A nanobody against a possible ThiS protein

A phenylalanine, set in a loop between two strands, is the only aromatic residue on the stretch of surface that concerns us. It belongs to our target, a possible ThiS protein from Actinomycetota. Nothing here is measured: every structure and every effect on binding is a prediction.

The target reads: MIVVVNEQQVEVDEQTTIAALLDSLGFGDRGIAVALNFSVLPRSDWATKICELRKPVRLEVVTAVQGG

The starting nanobody reads: QVQLVESGGGSVQAGGSLRLSCAASGKTLRNYLMGWFRQAPGKEREGVAALIWINGSTYYADSVKGRFTVSLDNAKNTVYLQMNSLKPEDTALYYCAATRLPLDADEPYYTDYYWGQGTQVTVSA

Backbone model:
């Protein structure tokens, strides 16, 4: 299935979790946040399988590496 | 405590432009995702645009890309939504929202937003 991550289409299988997707795209687990359809997704929900999410699935991965 | 006040809504004809403002008060919003949402009568609320305060990154729904621009004025602690080439389908109550980015290990994660009361945008054919 296809999901949008930071405006890019990404193919995932039905067993892929949000955490697994982030890892496969090279994101670490510190200093980032995830938004699902413009709402912040709590880290406790990162174990959710993408196939279980309400479509359309749009993820925005936010990094805080740029200093302020 | 964050308080959000929207302004700039109104009525325009199709093809027109409006600029919405979301003035924030209470504290610095460096660690916040600022979002614009809208809800038309009988429909579910949908996300329109978002801006990450600390780095200025912006995101848009496909239905508004190329027509809407979200921006930030740090000096005024205000987020804007510039809406161009408006269509009747854009008619809705528009909300500004802010939620804390969970970048700090000891901060609670939020599944909800601080919300303004909304500002009405009406686009007539």
């Amino acid at each position: 299935m296809i999901v949008v991550v930071n405006e890019q289409q990404v193919e995932v299988d039905e067993q892929t979790t949000i955490a697994a997707l982030l890892d496969s795209l090279g994101f670490g687990d510190r200093g980032i946040a995830v938004a699902l359809n413009f709402s912040v997704l709590p880290r406790s929900d990162w174990a959710t399988k993408i196939c279980e999410l309400r479509k359309p699935v749009r993820l925005e991965v936010v990094t805080a590496v740029q200093g302020g | 405590q964050v308080q959000l006040v929207e302004s700039g809504g109104g009525s325009v004809q199709a093809g027109g432009s409006l600029r919405l403002s979301c003035a924030a008060s209470g504290k610095t919003l460096r660690n916040y995702l600022m979002g614009w949402f809208r809800q038309a009568p009988g429909k579910e609320r949908e996300g329109v645009a978002a801006l990450i305060w600390i780095n200025g990154s912006t995101y848009y729904a496909d239905s508004v890309k190329g027509r809407f621009t979200v921006s930030l004025d740090n000096a005024k602690n205000t987020v804007y939504l510039q809406m161009n080439s408006l269509k009747p389908e854009d008619t809705a109550l528009y909300y500004c929202a802010a939620t804390r980015l969970p970048l700090d290990a000891d901060e609670p994660y939020y599944t909800d937003y601080y919300w303004g009361q909304g500002t009405q945008v009406t686009v007539s054919a």

Residues are numbered sequentially along each chain, without an antibody numbering scheme. All substitutions are in the binder, and each candidate is built from and compared with the working design, the best so far. We begin with a nanobody that cannot be placed reliably on the target.

Does Ile54Tyr + Tyr59Thr hurt binding? Yes, it is predicted to. This candidate adds an aromatic ring at one CDR2 position and removes one at another. Neither it nor the starting design settles into a dependable pose, so contacts cannot explain the loss.

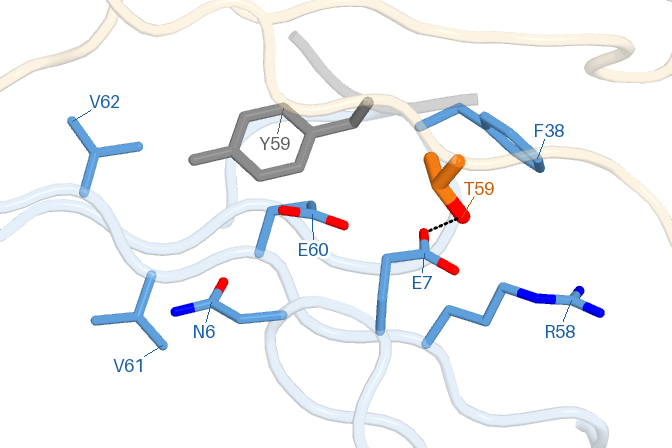
Tyr59Thr near target Phe38, Arg58 and Glu60, with the old side chain gray, the new one orange and target residues blue. Dashes in these pictures mark polar contacts in a single prediction; some don't hold up in repeat predictions, and the text doesn't count them.

Does Asn55Ser + Tyr59Thr give the target a stronger partner? No, the prediction is an equivalent one. In this CDR2 candidate, Thr59 rests against target Asn37 and Phe38, while Ser55 finds no lasting contact. We have no earlier pose to trust for comparison, and we keep the starting design.

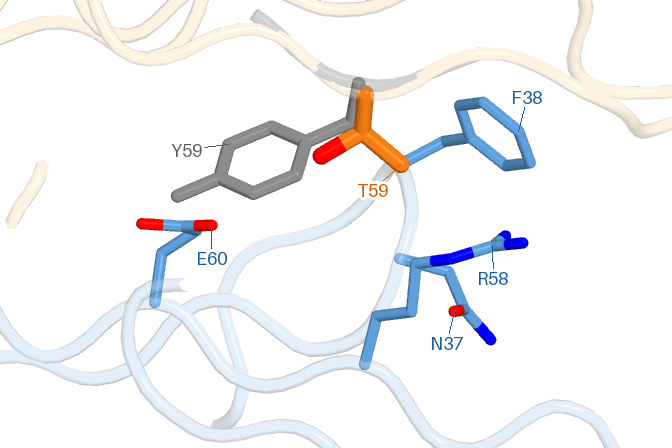
Tyr59Thr by target Asn37 and Phe38, with the old binder laid onto the new pose.

Would you expect Leu33Phe + Tyr109Val to destabilise the complex? Yes, it is likely destabilised, by the prediction. CDR1 gains a ring and CDR3 loses one, but with the placement uncertain before and after, we cannot say which matters.

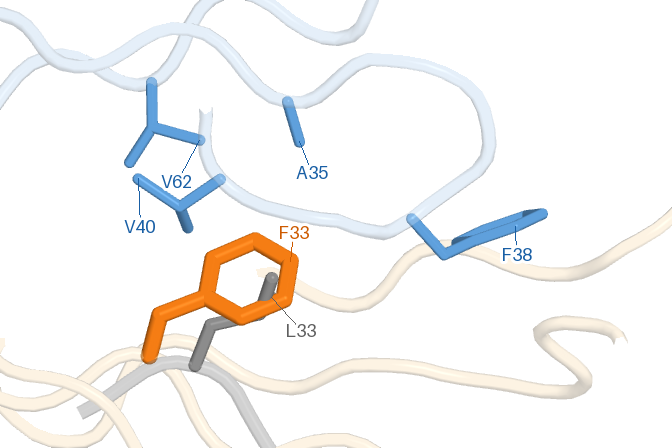
Leu33Phe near target Ala35, Phe38, Val40 and Val62.

Which direction does binding move with Thr99Glu + Leu103Phe? Sharply upward, in the prediction. A defined pose now emerges around these CDR3 residues. Glu99 lies against target Val40 and hydrogen-bonds to its backbone. Phe103 spreads across target Gly31, Ile32, Ala33, Val62, Thr63 and Ala64, and its backbone hydrogen-bonds to the backbone of Gly31 and to Arg43.

Small and nonpolar side chains leave room for a flat ring, which plausibly explains why phenylalanine suits this patch. The substitutions arrive together, so they share the credit, and both enter the working design.

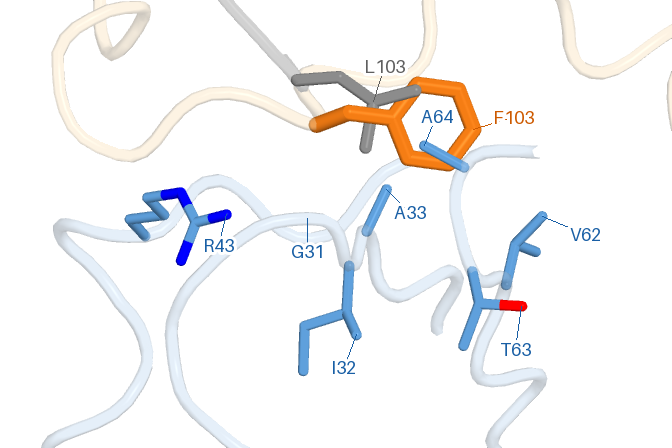
Leu103Phe among target Gly31, Ile32, Ala33, Arg43, Val62, Thr63 and Ala64.

Does Tyr59Leu + Phe103Trp weaken binding? Yes, the model says it does. Trp103 covers the same patch and even adds a backbone hydrogen bond to target Ile32. Leu59 still meets target Asn37 and Phe38 but, lacking a hydroxyl, loses the tyrosine's hydrogen bond to the Asn37 backbone, along with its contact with Glu60. Binder Ala50 also leaves target Phe38, and binder Asp104 trades target Arg43 for Gly31. The cost may lie in CDR2, though we cannot clear the larger ring of blame.

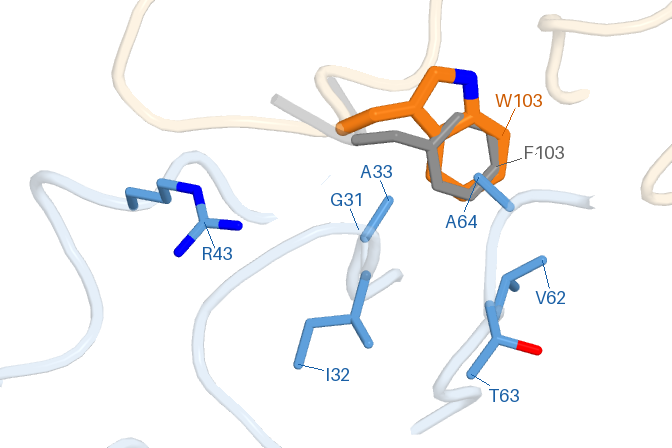
Phe103Trp among target Gly31, Ile32, Ala33, Val62 and Ala64.

Does Tyr59Ser + Phe103Gly hurt binding? Yes, predicted binding falls steeply. The ring beside target Phe38 and the ring over target Ala33 and Val62 both vanish, and no reliable pose survives. Glycine can still form backbone hydrogen bonds, but it buries little surface and makes a loop more flexible, either of which could contribute.

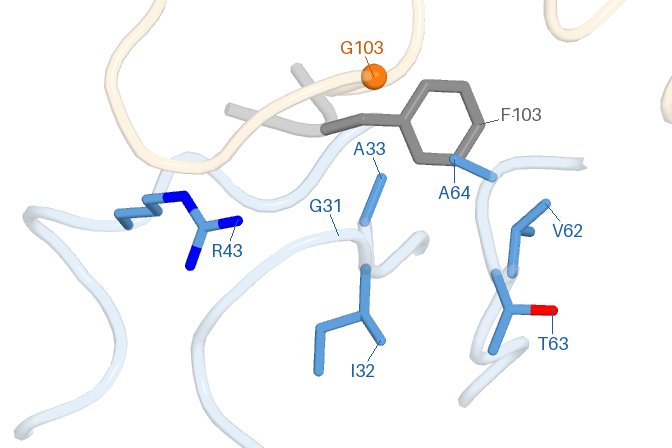
Phe103Gly laid onto the earlier pose, by target Gly31, Ala33 and Val62.

Is Arg30Ser + Phe103Leu a stronger partner for the target? No, it is modelled as a weaker one. In CDR1, Arg30 only grazes target Val65 and Gly68, and serine makes no regular contact. Leu103 keeps the backbone bond to target Gly31 and touches Ile32, Ala33 and Val62, but gives up Thr63, Ala64 and the bond to Arg43. Since Glu99 is still present, this suggests that the ring's broader reach matters in its own right.

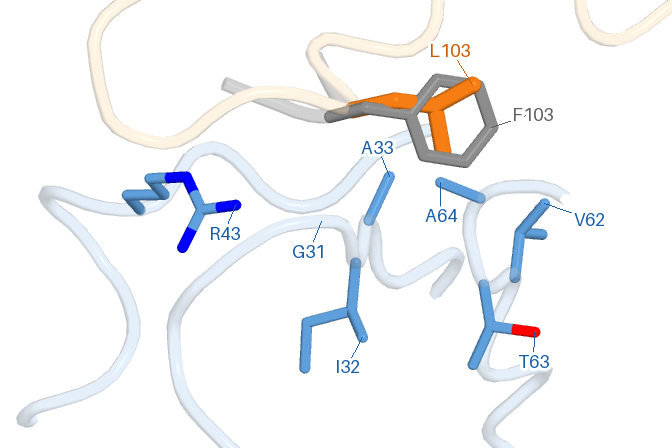
Phe103Leu among target Ile32, Ala33, Val62, Thr63 and Ala64.

Would you expect Ser57Arg + Asp104Tyr to destabilise the complex? No, it is predicted to be stabilised. Where Ser57 in CDR2 has no stable partner, the long, positive arginine forms a salt bridge with target Glu60 and hydrogen-bonds to Asn6 and the backbone of Val61. In CDR3, position 104 exchanges a backbone bond to target Arg43 for a ring lying against Gly31. Either could supply the gain, and we carry both forward.

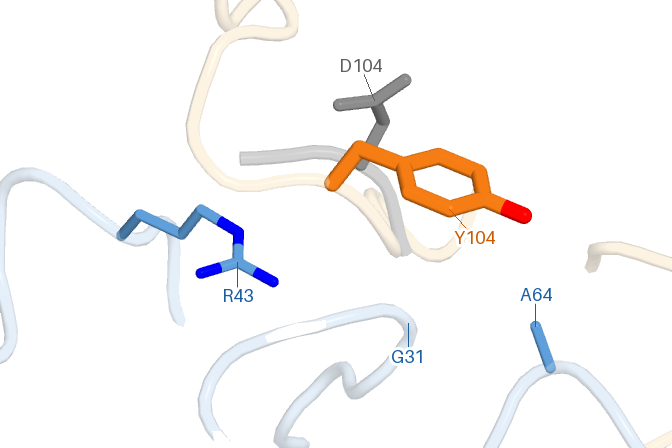
Asp104Tyr near target Gly31, Arg43 and Ala64.

Which way does binding move with Ile54Leu + Tyr104Trp? Nowhere much; the prediction stays about flat. Leu54 keeps the isoleucine's contact with target Ala64 and adds Gln66, while Trp104 keeps target Gly31 and adds Ala64. Each preserves the character of the residue it replaces, and the extra touches bring no evident benefit, so the working design stands.

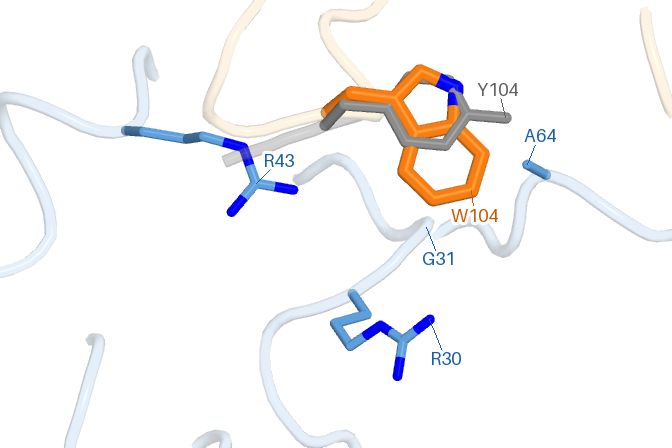
Tyr104Trp near target Arg30, Gly31 and Ala64.

Does Arg100Leu + Phe103Gln weaken binding? Yes, greatly, as computed. Arg100 in CDR3 merely brushes target Val40, whereas Phe103 covers its whole patch, now with backbone bonds to both Gly31 and Ile32. The candidate has no dependable pose. A polar amide over largely nonpolar surface is the likelier cause, although Arg100 might help shape the loop.

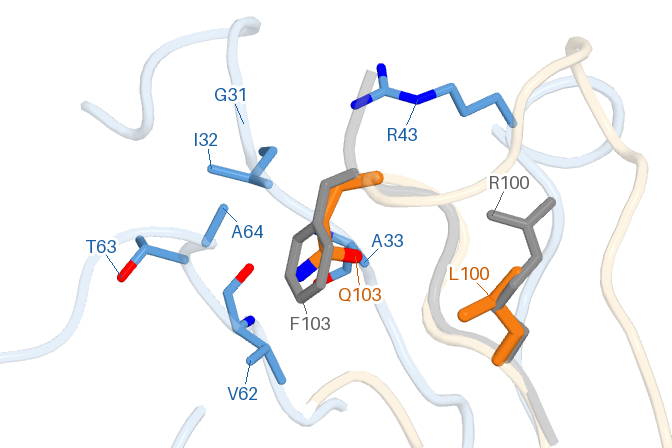
Phe103Gln and Arg100Leu laid onto the earlier pose, with target Ile32, Ala33 and Val62.

Does Asn55Arg + Phe103Arg hurt binding? Yes, the predicted loss is large. Asn55 ordinarily leans on target Gln66, but with these arginines the binder can no longer be placed with confidence. At position 103, a charge would be costly to bury against target Ala33 and Val62, and target Arg43 nearby might repel it.

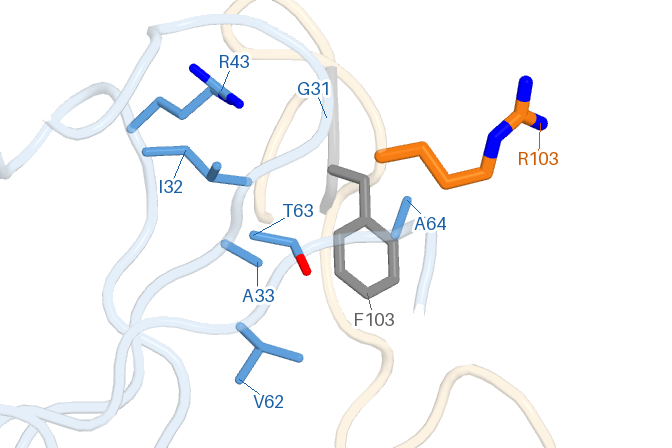
Phe103Arg laid onto the earlier pose, by target Ala33, Arg43 and Val62.

Would Glu99Tyr + Tyr109Phe make a stronger partner? No, a far weaker one is predicted. Glu99 bonds to the backbone of target Val40 and Tyr109, also in CDR3, touches target Pro42; after the substitutions, the pose is uncertain. Removing a hydroxyl is the milder change, so we may suspect that a bulky ring cannot replace the carboxylate that accepts a backbone hydrogen bond.

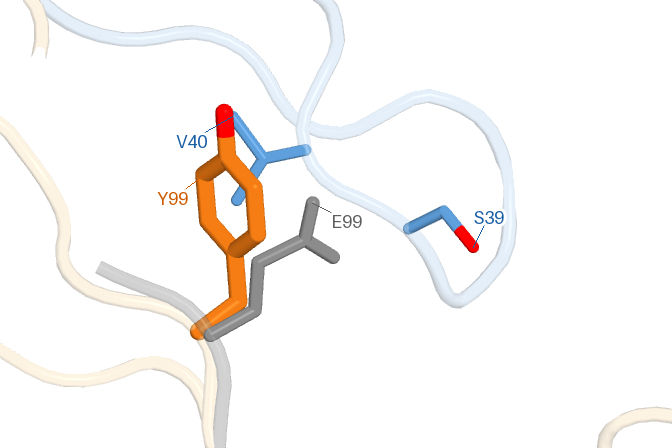
Glu99Tyr laid onto the earlier pose, beside target Ser39 and Val40.

Would you expect Thr58Asn + Phe103Thr to destabilise the complex? Yes, the model has it severely destabilised. Position 58 in CDR2 has no consistent contact with either side chain. Thr103 only skims target Ala64 and Val65, losing the backbone bonds, and binder Pro102 lets go of target Val40 and Arg43. A short side chain at 103 seems unable to hold this part of the loop down.

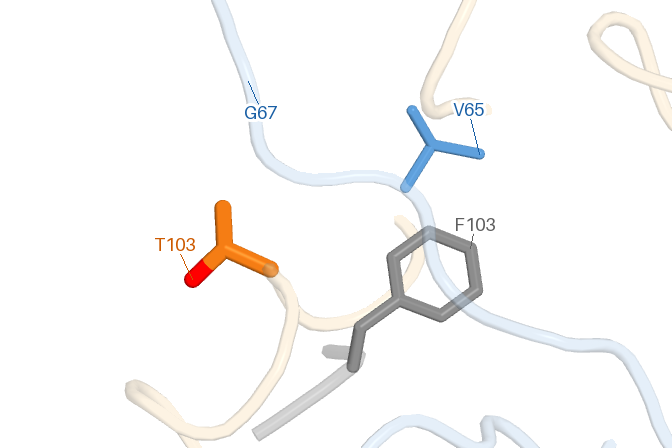
Phe103Thr near target Val65 and Gly67, with the old binder laid onto the new pose.

In which direction does Arg57Glu + Tyr59Ser take binding? Far downward, the prediction says. Both original residues meet target Glu60, and Tyr59 also holds Asn37 and Phe38. The candidate lacks a credible pose, perhaps because it sets a negative charge opposite that glutamate while removing the neighbouring ring.

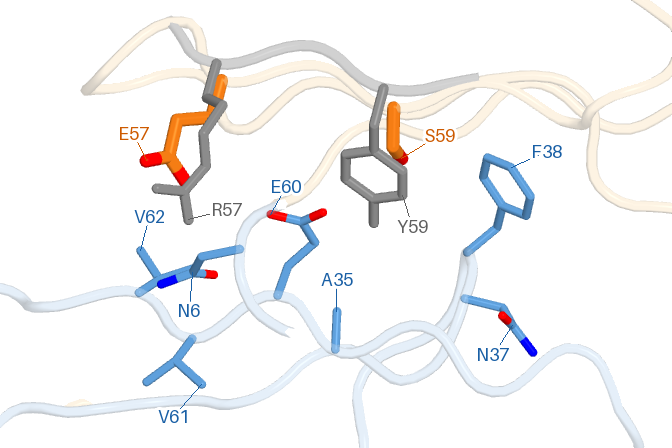
Arg57Glu and Tyr59Ser laid onto the earlier pose, by target Asn6, Asn37, Phe38 and Glu60.

Does Arg57Thr + Pro102Leu weaken binding? No, predicted binding looks about the same. Thr57 hardly reaches target Glu60, so the arginine's salt bridge and hydrogen bonds go, as does the bridge from binder Asp62 to target Arg58, which binder Tyr59 now touches. Leu102 drops the backbone bond to target Arg43 but keeps Val40 and adds Pro42. New nonpolar contact may offset the losses, or Arg57 may matter less than its bonds suggest. The working design stays.

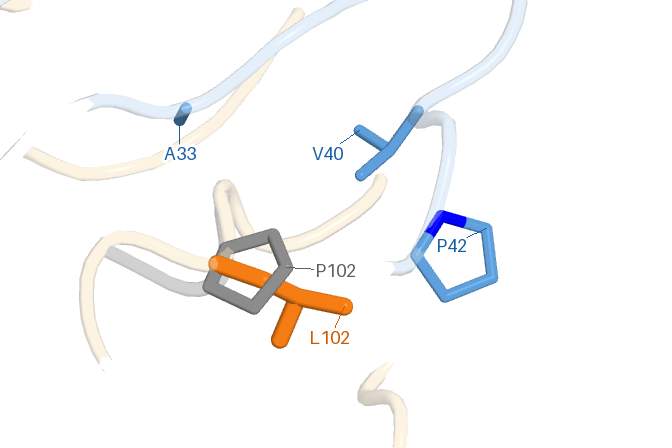
Pro102Leu near target Ala33, Val40 and Pro42.

Does Tyr110Glu + Tyr113Lys hurt binding? No, it is predicted to help. Neither CDR3 tyrosine has a persistent target contact, nor does Glu110, and Lys113 just grazes target Ser39. The contacts do not explain the gain, though charged residues might favor a useful loop shape. Both join the working design.

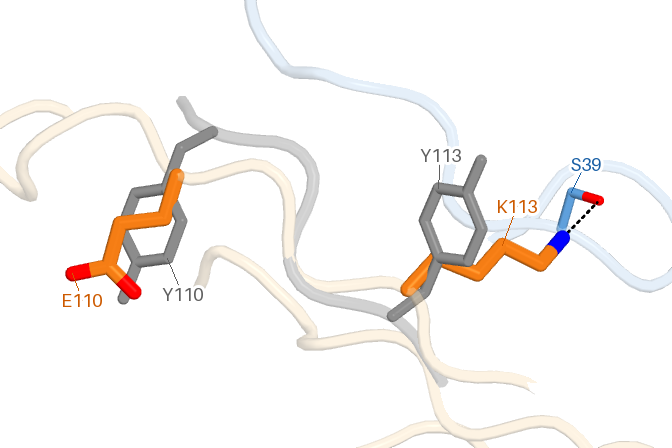
Tyr110Glu and Tyr113Lys, with target Ser39.

Does Leu33Ile + Pro102Val give the target a stronger partner? No, the model finds a weaker one. Leu33 sits against target Ser39 and Val40, but isoleucine makes only glancing contact with Ala35 and Val40. Val102 likewise loosens on target Val40 and loses the bond to Arg43, and binder Ile54 leaves target Ala64. Both newcomers branch close to the backbone, which may fit poorly here, given that leucine at 102 is tolerated in its pairing.

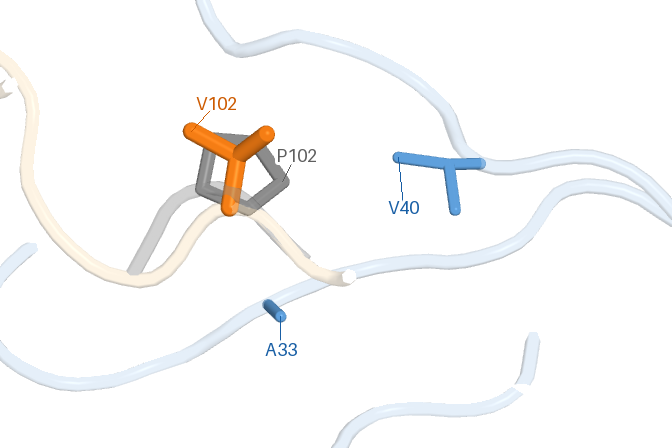
Pro102Val beside target Ala33 and Val40.

Would you expect Tyr59Arg + Phe103Leu to destabilise the complex? Yes, the prediction is a less stable complex. Arg59 loses the bond to target Asn37, yet gains a salt bridge with Glu60 and a hydrogen bond to the Arg58 backbone. Leu103 again covers less, losing target Thr63 and the bonds to Ile32 and Arg43. Binder Ile54 and Ala61 also slip from target Ala64 and Phe38, respectively. The new polar bonds apparently do not make up for what is lost.

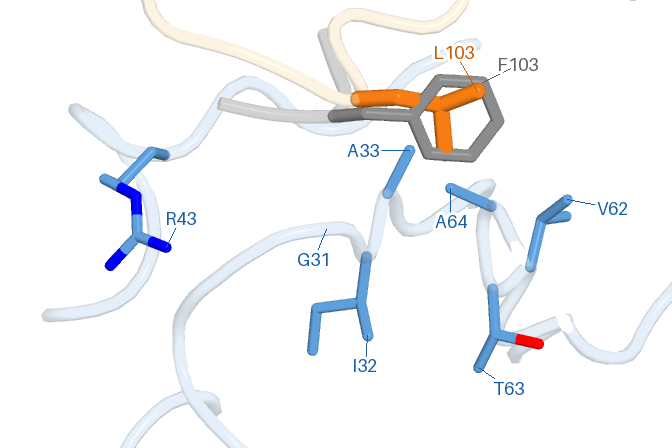
Phe103Leu among target Ile32, Ala33, Arg43, Val62 and Thr63.

Where does binding go with Leu33Trp + Arg57Ser? Downward, as predicted by the model. Trp33 reaches target Ala35, Phe38, Val40 and Glu60 and hydrogen-bonds to the Phe38 backbone, while Ser57 abandons target Asn6 and Glu60. Binder Lys65 gains a salt bridge with target Glu7, but binder Ala50 and Ile54 lose their contacts and Tyr59 loses its bond to target Asn37. Since another candidate manages without Arg57, the bulky tryptophan may be nudging CDR2 aside.

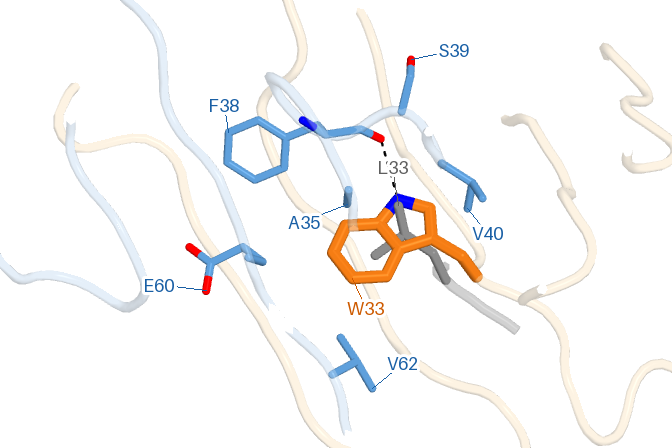
Leu33Trp near target Ala35, Phe38, Val40 and Glu60.

The best design overall therefore carries Ser57Arg + Thr99Glu + Leu103Phe + Asp104Tyr + Tyr110Glu + Tyr113Lys. Its predicted binding is far better than that of the start, and its modelled interface is moderately confident.

Its sequence is: QVQLVESGGGSVQAGGSLRLSCAASGKTLRNYLMGWFRQAPGKEREGVAALIWINGRTYYADSVKGRFTVSLDNAKNTVYLQMNSLKPEDTALYYCAAERLPFYADEPYETDKYWGQGTQVTVSA

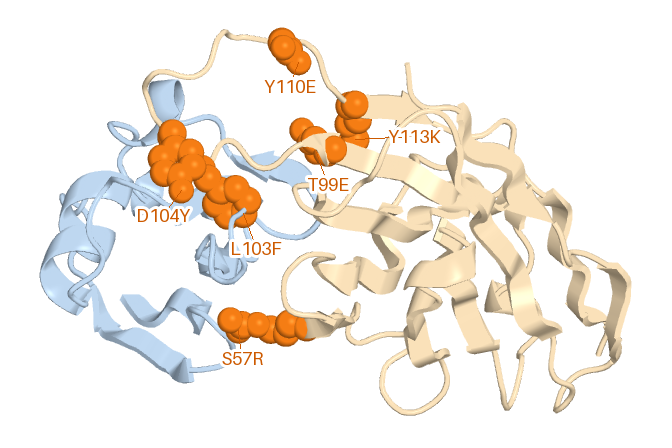
The final complex, with the target pale blue, the binder pale orange and side chains that differ from the start as orange spheres.

What, then, does this target want? The predictions favor, above all, phenylalanine at binder position 103, lying over target Ala33, Val62 and their neighbours while its backbone bonds to Gly31, Ile32 and Arg43. They favor a hydrogen-bond acceptor, Glu99, at the backbone of target Val40, with binder Leu33 and Pro102 close around that valine and an aromatic ring at 104 against target Gly31.

Target Phe38 is surrounded by binder Phe37, Ala50, Ala61 and Tyr59, whose hydrogen bond to target Asn37 appears worth keeping. Arginine at 57 suits target Glu60 but may be replaceable, and the charged pair at 110 and 113 is favored for reasons the contacts leave open.

The predictions disfavor small, polar or charged side chains at 103, a ring at 99, an acid at 57, and isoleucine or tryptophan at 33. Every candidate changes two positions, so these preferences remain inferences, and a candidate can gain new contacts and still be predicted to bind less well.